Q: The target is 30S ribosomal protein S13 from Actinomycetota: MADTNPQLNLTPEQRQAALAKAAEVRRARKEMLDAVAAGTLSLAEVFDRDDDVAKRTKVKRLLMALPGVGKVRCQSLMEVAGIPENRRVGGLGKNQKAQLLDLTA

The starting minibinder is: SKKKENLKILADFYAIIDKLDKQKDPKKAKKYKKKYLKDIKKLIKKAMKNASKKLRKLLRKFLREYRKFVKSKSNNGSDDLFDLISEMLDEVEQ

Structure prediction before any mutation:
Amino acid sequence: MADTNPQLNLTPEQRQAALAKAAEVRRARKEMLDAVAAGTLSLAEVFDRDDDVAKRTKVKRLLMALPGVGKVRCQSLMEVAGIPENRRVGGLGKNQKAQLLDLTA
Amino acid sequence: SKKKENLKILADFYAIIDKLDKQKDPKKAKKYKKKYLKDIKKLIKKAMKNASKKLRKLLRKFLREYRKFVKSKSNNGSDDLFDLISEMLDEVEQ
Repeated sequence: MADTNPQLNLTPEQRQAALAKAAEVRRARKEMLDAVAAGTLSLAEVFDRDDDVAKRTKVKRLLMALPGVGKVRCQSLMEVAGIPENRRVGGLGKNQKAQLLDLTA
Repeated sequence: SKKKENLKILADFYAIIDKLDKQKDPKKAKKYKKKYLKDIKKLIKKAMKNASKKLRKLLRKFLREYRKFVKSKSNNGSDDLFDLISEMLDEVEQ
């Protein structure tokens, strides 16, 4: 049943839907990042995705999934590309994406 | 059970943040953020009764981030809250 007021009053169905959605997002993000780590999904491919899982992932977390990119290298990549520490993939500009692709090639 | 109760609380957090994330009207979004703060504090207090040390730390961080979200003009704060809910779910389901 749809909630028609701002007061918190969830039905059991709304709670189950919320938990199911949260679990789906967690699994999808893990799957994406595992594929990046395995080399089966490229950084360019992630940048081209329009789904919320890709767009809402922190750039830091995505870069650190890449082989050979730890905390120090990730910080360096983001500094060179002019990307704030808390930036998410969906908030990257065209030039920032291009620069990350060049730096990680 | 205590795990079931905490899962219900985390579901309520998710539903609140999801509603706020989907609210297009900035005036309504700000109004609802303020209204839900009372509900968030009540739910956190309830969860603290049965929370592990790590979960209590995450709950405190969630409240801090939610308060920032209430004051923020940016819509980016909801993503940080979703991330924290995910961490709390991992802790409870463990």

A: All structures and binding effects here are computed estimates that only experiments could confirm.

Q: What impact does the binder replacement D80N have on binding strength?

A: Predicted strength decreases. D80, in helix 4, forms salt bridges with target K58 and R88, while neutral asparagine keeps only a hydrogen bond to K58. The binder shifts, and its D83 trades target R88 for R61. This basic patch seems to favor a negative charge.

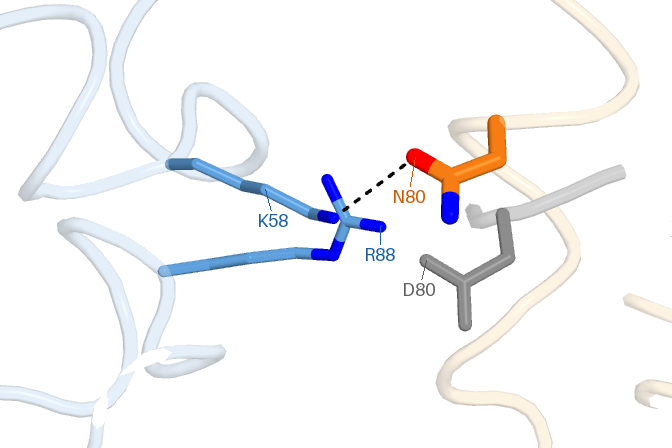
D80N beside K58 and R88, with the old side chain gray, the new one orange and target residues blue. Only one of the repeated predictions is pictured each time, with dashes for its possible hydrogen bonds; the discussion ignores those that don't recur across predictions.

Q: How does predicted affinity change with Y32F/D83Q/S86D?

A: It falls sharply. In the parent sequence, Y32 rests on target P6, D83 pairs with target R88, and S86 touches target R26. The mutant has no reliable modelled placement, so contacts cannot reveal which replacement is responsible.

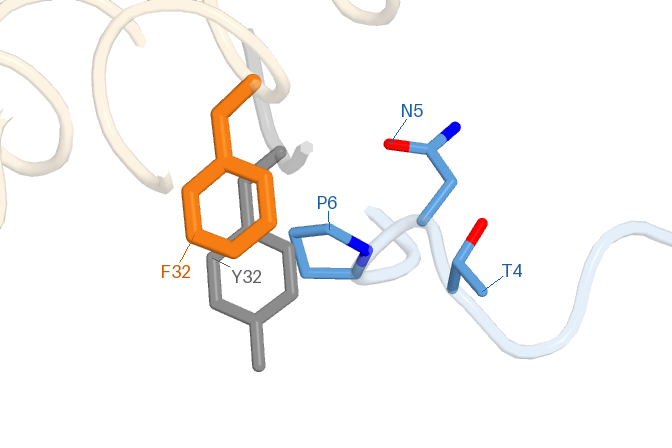
Y32F near target T4, N5 and P6.

Q: Is K35M/S86A/D90M worth synthesizing for tighter binding?

A: No, it is predicted to bind worse. Binder position 35 moves from target P6 to N5, and A86 loses hold of target R26. M90 still touches R26 but cannot form aspartate's salt bridge, a plausible cost, though not an isolated one.

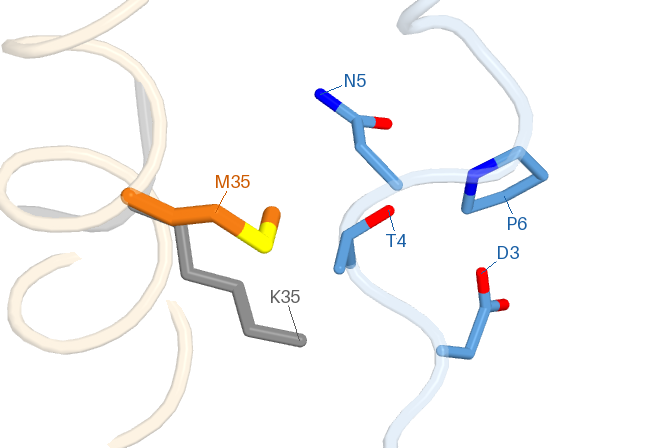
K35M near target D3, T4, N5 and P6.

Q: Does K31R damage binding?

A: It doesn't; predicted binding is stable. Both side chains are positive, and neither makes lasting contact with the target from this spot in helix 2.

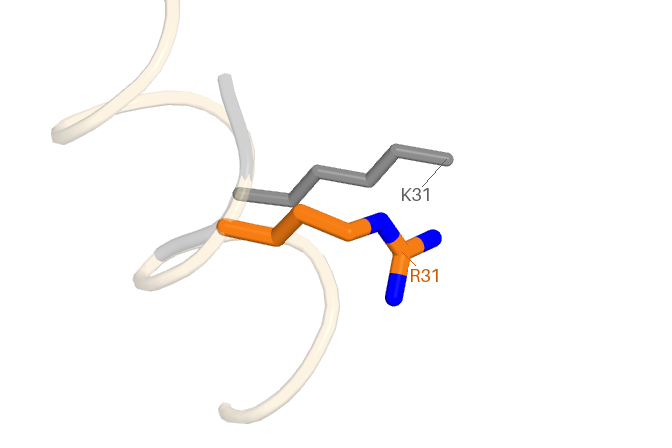
K31R, with no target residue near enough to draw.

Q: What does Y32M/K35Q/D39I do to target engagement?

A: Stronger engagement is predicted, and this becomes the parent sequence. Along helix 2, M32 gives up tyrosine's contact with target P6, Q35 touches P6 as lysine did, and I39 meets target Q7 where aspartate met L8. Shedding charges beside this largely nonpolar loop may help, but no single replacement can claim the credit.

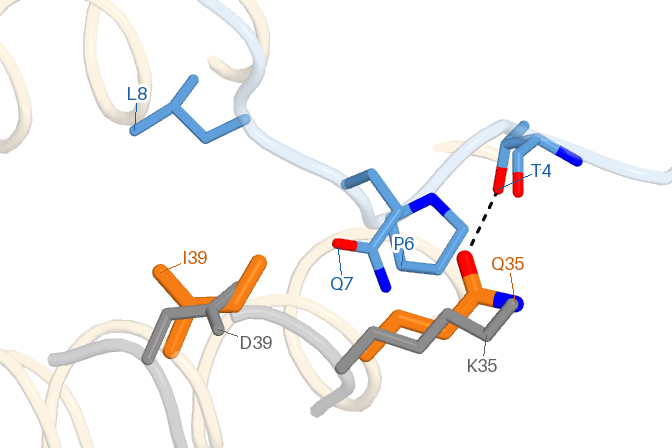
K35Q and D39I near target T4, P6, Q7 and L8.

Q: Does S86F hurt binding?

A: No, it is predicted to help greatly, and it is carried forward. Serine touches only target R26, whereas phenylalanine spreads across A22, V25 and R26 on the target helix. The ring probably buries nonpolar surface that serine cannot cover. Binder D83 also gains a salt bridge with target R29.

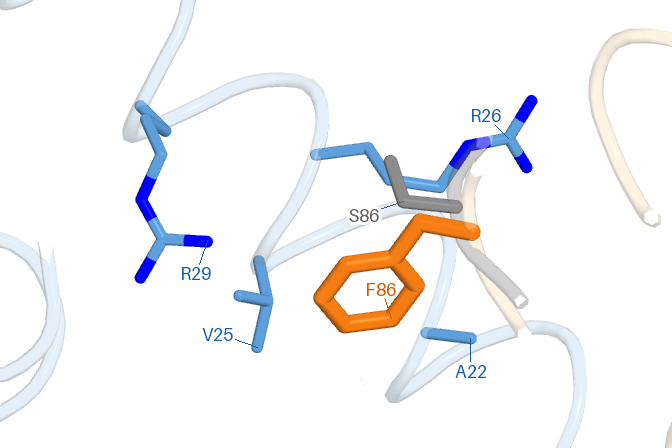
S86F near target A22, V25, R26 and R29.

Q: What is the impact of K2A/K19R/K31R on binding strength?

A: Predicted strength is unaffected, so the parent sequence stays. Binder positions 2 and 31 have no lasting target contact before or after. R19 grazes target Q7 and L8 as lysine does, and also brushes L10.

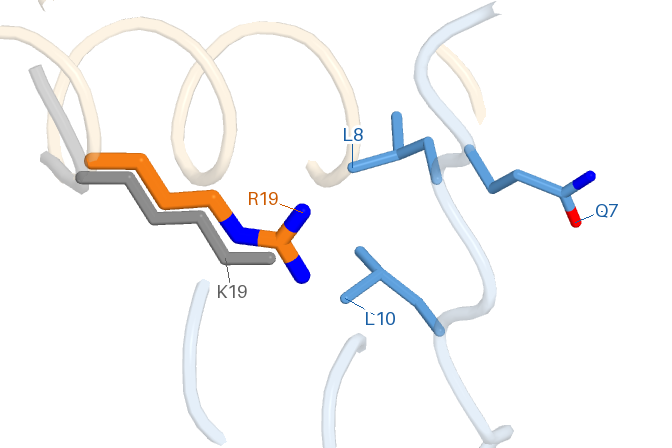
K19R near target Q7, L8 and L10.

Q: And the change in predicted affinity from K19R/Q35K/K73A?

A: It holds steady. Binder R19 now hydrogen-bonds to the backbone of target Q7, without evident net benefit. Q35 has no persistent contact in this parent sequence, K35 only skims Q7, and loop position 73 stays unengaged.

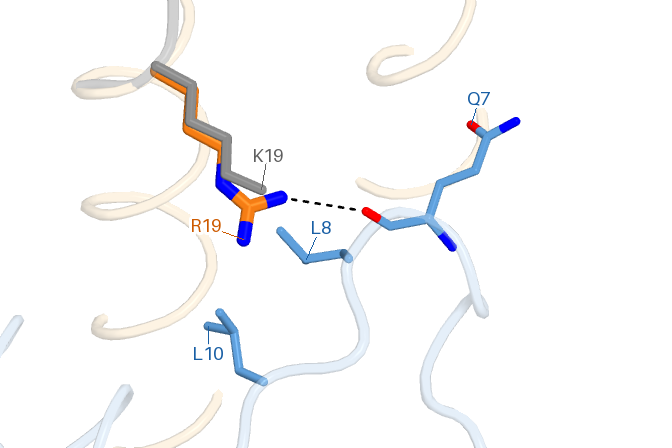
K19R alongside target Q7, L8 and L10.

Q: Would D12K/I39L/L89F be worth making?

A: No, weaker binding is predicted. Binder D12 forms a salt bridge with target R15; lysine reverses the charge, a likely penalty, and leans on target L10 instead. L39 only grazes the target loop where isoleucine sits against N5 and L8. F89 reaches beyond target R26 to L19 and A22, but binder A11 loses contact with R15.

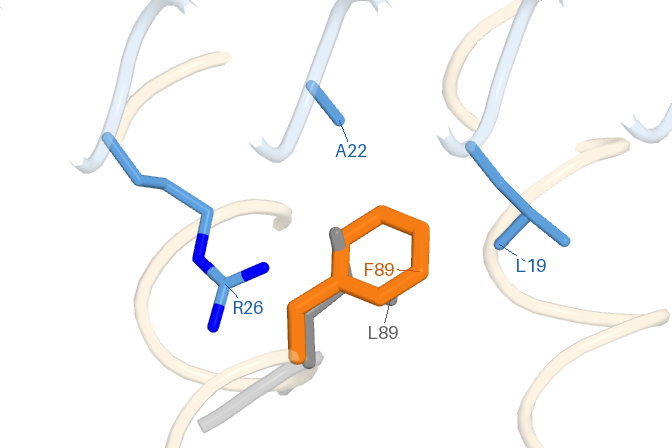
L89F near target L19, A22 and R26.

Q: Does I16W/D21N/Q35M damage binding?

A: It doesn't; modelled binding is stable. Binder W16 lies against target L8, as isoleucine does. N21 loses the salt bridge with target R56, while M35 picks up target N5 and L8. These effects may be small or may cancel.

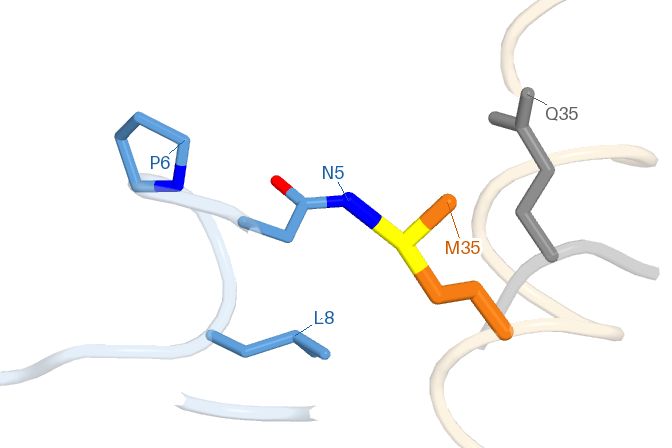
Q35M near target N5, P6 and L8.

Q: What follows for engagement from A15T/K19R/S78I?

A: It is predicted to strengthen, making this the parent sequence. Binder T15 keeps alanine's contact with target L10, R19 brushes L8 and L10, and I78 grazes target R56, where serine had no steady contact. Binder D79 loses its salt bridge with target R88. The contacts don't clearly explain the gain, and K19R previously appeared only in neutral mutants.

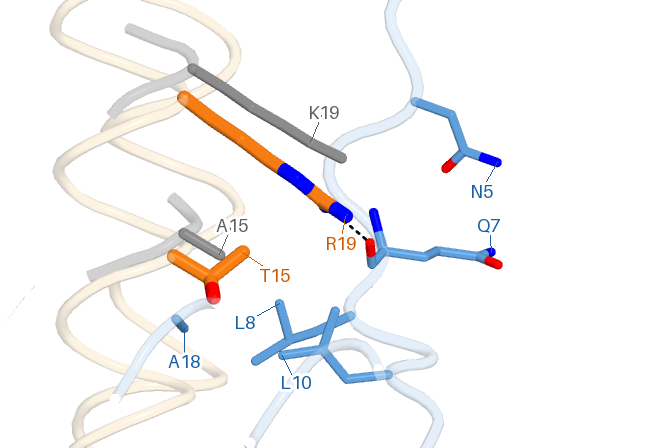
A15T and K19R near target N5, Q7, L8, L10 and A18.

Q: Does N6K/R64K/F86A hurt binding?

A: Yes, the prediction worsens. Binder positions 6 and 64 stay off the interface. A86 retains target R26 but loses A22 and V25, and binder D83 loses its pairing with target R29. This mirrors S86F, so removing the ring is the likely cause.

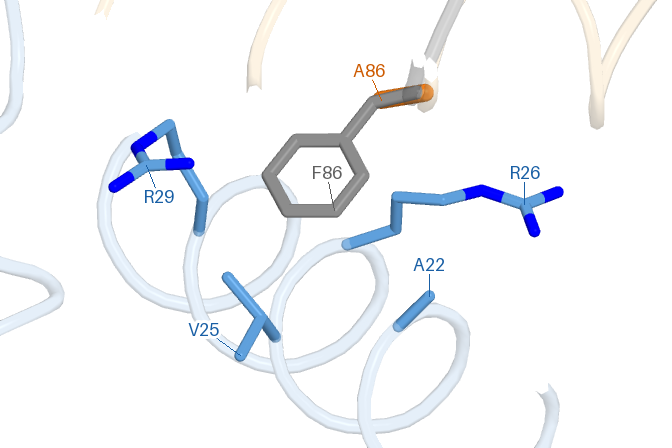
F86A near target A22, V25, R26 and R29.

Q: How does K8R/Y14S/L89F affect binding strength?

A: Predicted strength decreases greatly. Binder R8 touches target R15 just as lysine does. Y14 covers target A18, K21 and A22, and serine abandons them all, probably a major cost. L89F may contribute: it again adds target L19 and A22, and binder A11 again parts from R15.

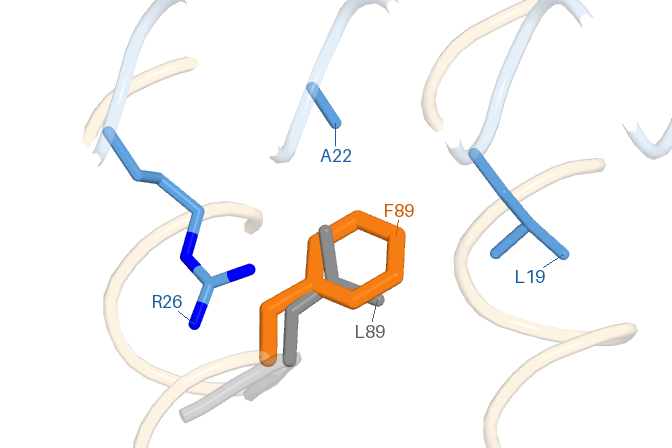
L89F alongside target L19, A22 and R26.

Q: What happens to predicted affinity with I16V/D21G/M32N?

A: It stays level. Binder V16 preserves the contact with target L8, and position 32 remains unengaged. G21 drops the salt bridge with target R56, which looks dispensable, since losing it again brings no net penalty.

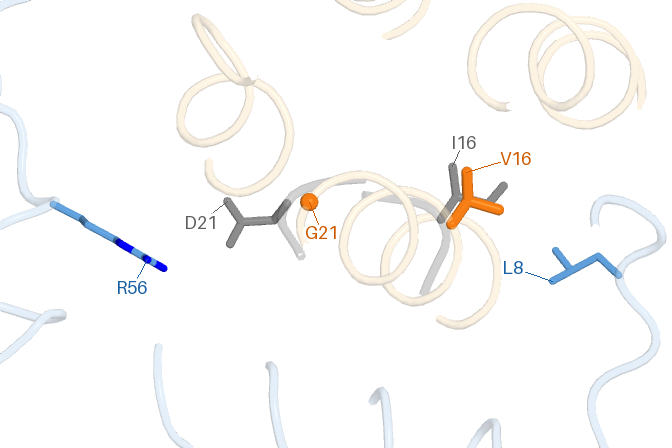
I16V and D21G near target L8 and R56.

Q: Is D18R/I39M/E93W worth synthesizing?

A: No, it is expected to bind worse. Binder D18 and E93 form salt bridges with target K21 and R26, respectively. Arginine and tryptophan still touch those partners but lack the complementary charge, which probably matters. M39 keeps isoleucine's contact with target L8, while binder D83 loses target R29 and binder L89 loses R26.

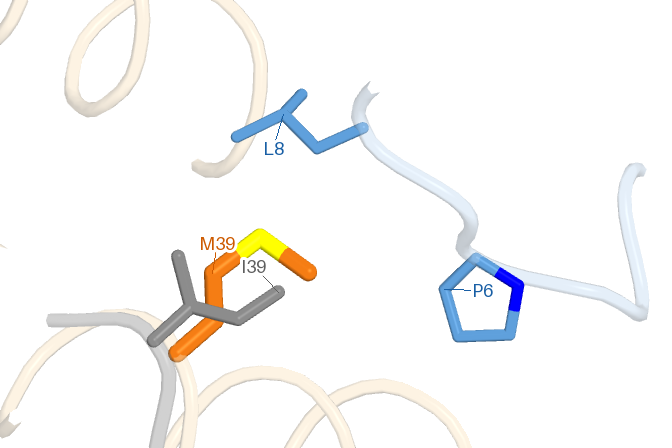
I39M near target P6 and L8.

Q: Does K8Y/Q23Y/D79Y damage binding?

A: No, predicted binding is stable. Binder Y8 extends beyond target R15 to P12 and L19, and hydrogen-bonds to Q16. Y79 still lies against target R56 and R88 but forfeits the salt bridge with R56, possibly offsetting that gain. Loop position 23 stays clear of the target.

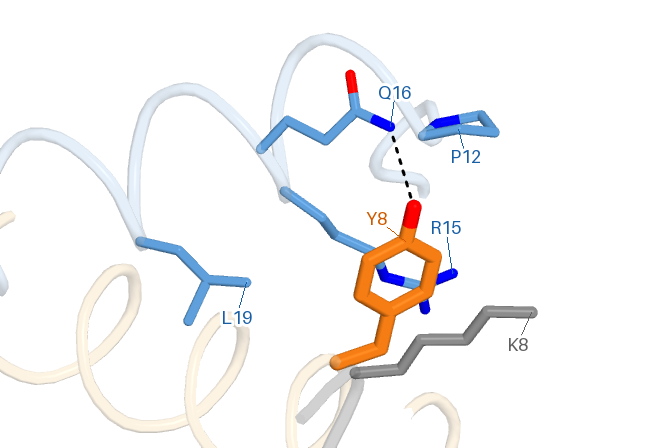
K8Y near target P12, R15, Q16 and L19.

Q: Which design is best overall?

A: The one carrying A15T/K19R/Y32M/K35Q/D39I/S78I/S86F, predicted to bind far better than the start: SKKKENLKILADFYTIIDRLDKQKDPKKAKKMKKQYLKIIKKLIKKAMKNASKKLRKLLRKFLREYRKFVKSKSNNGIDDLFDLIFEMLDEVEQ

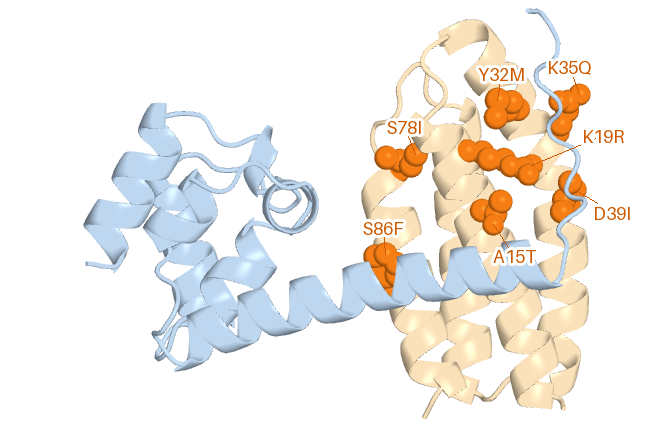
The final complex, with the target pale blue, the binder pale orange and side chains that differ from the start as orange spheres.

Q: What does this target want from a binder?

A: The predictions favor nonpolar cover for its helix, supported by acids facing its basic residues. The clearest preference is a large hydrophobic side chain, phenylalanine, at binder position 86, over target A22, V25 and R26. Binder Y14 appears to play a similar role over target A18, K21 and A22.

Among the binder's acids, D80, facing target K58 and R88, has the most direct support. Evidence from combined replacements also favors keeping D12 for target R15, D18 for K21, D83 for R29 and R88, and D90 and E93 for R26.

Along the target loop from P6 to L10, the best design uses uncharged T15, I16, Q35, Y36 and I39. Binder positions 16, 21 and 31 look tolerant.

The predictions argue against shrinking positions 14 or 86 and against neutralizing or reversing those key acids. Extra contacts alone are no guarantee: phenylalanine at 89 touches more of the target than leucine, yet appears only in mutants predicted to bind worse.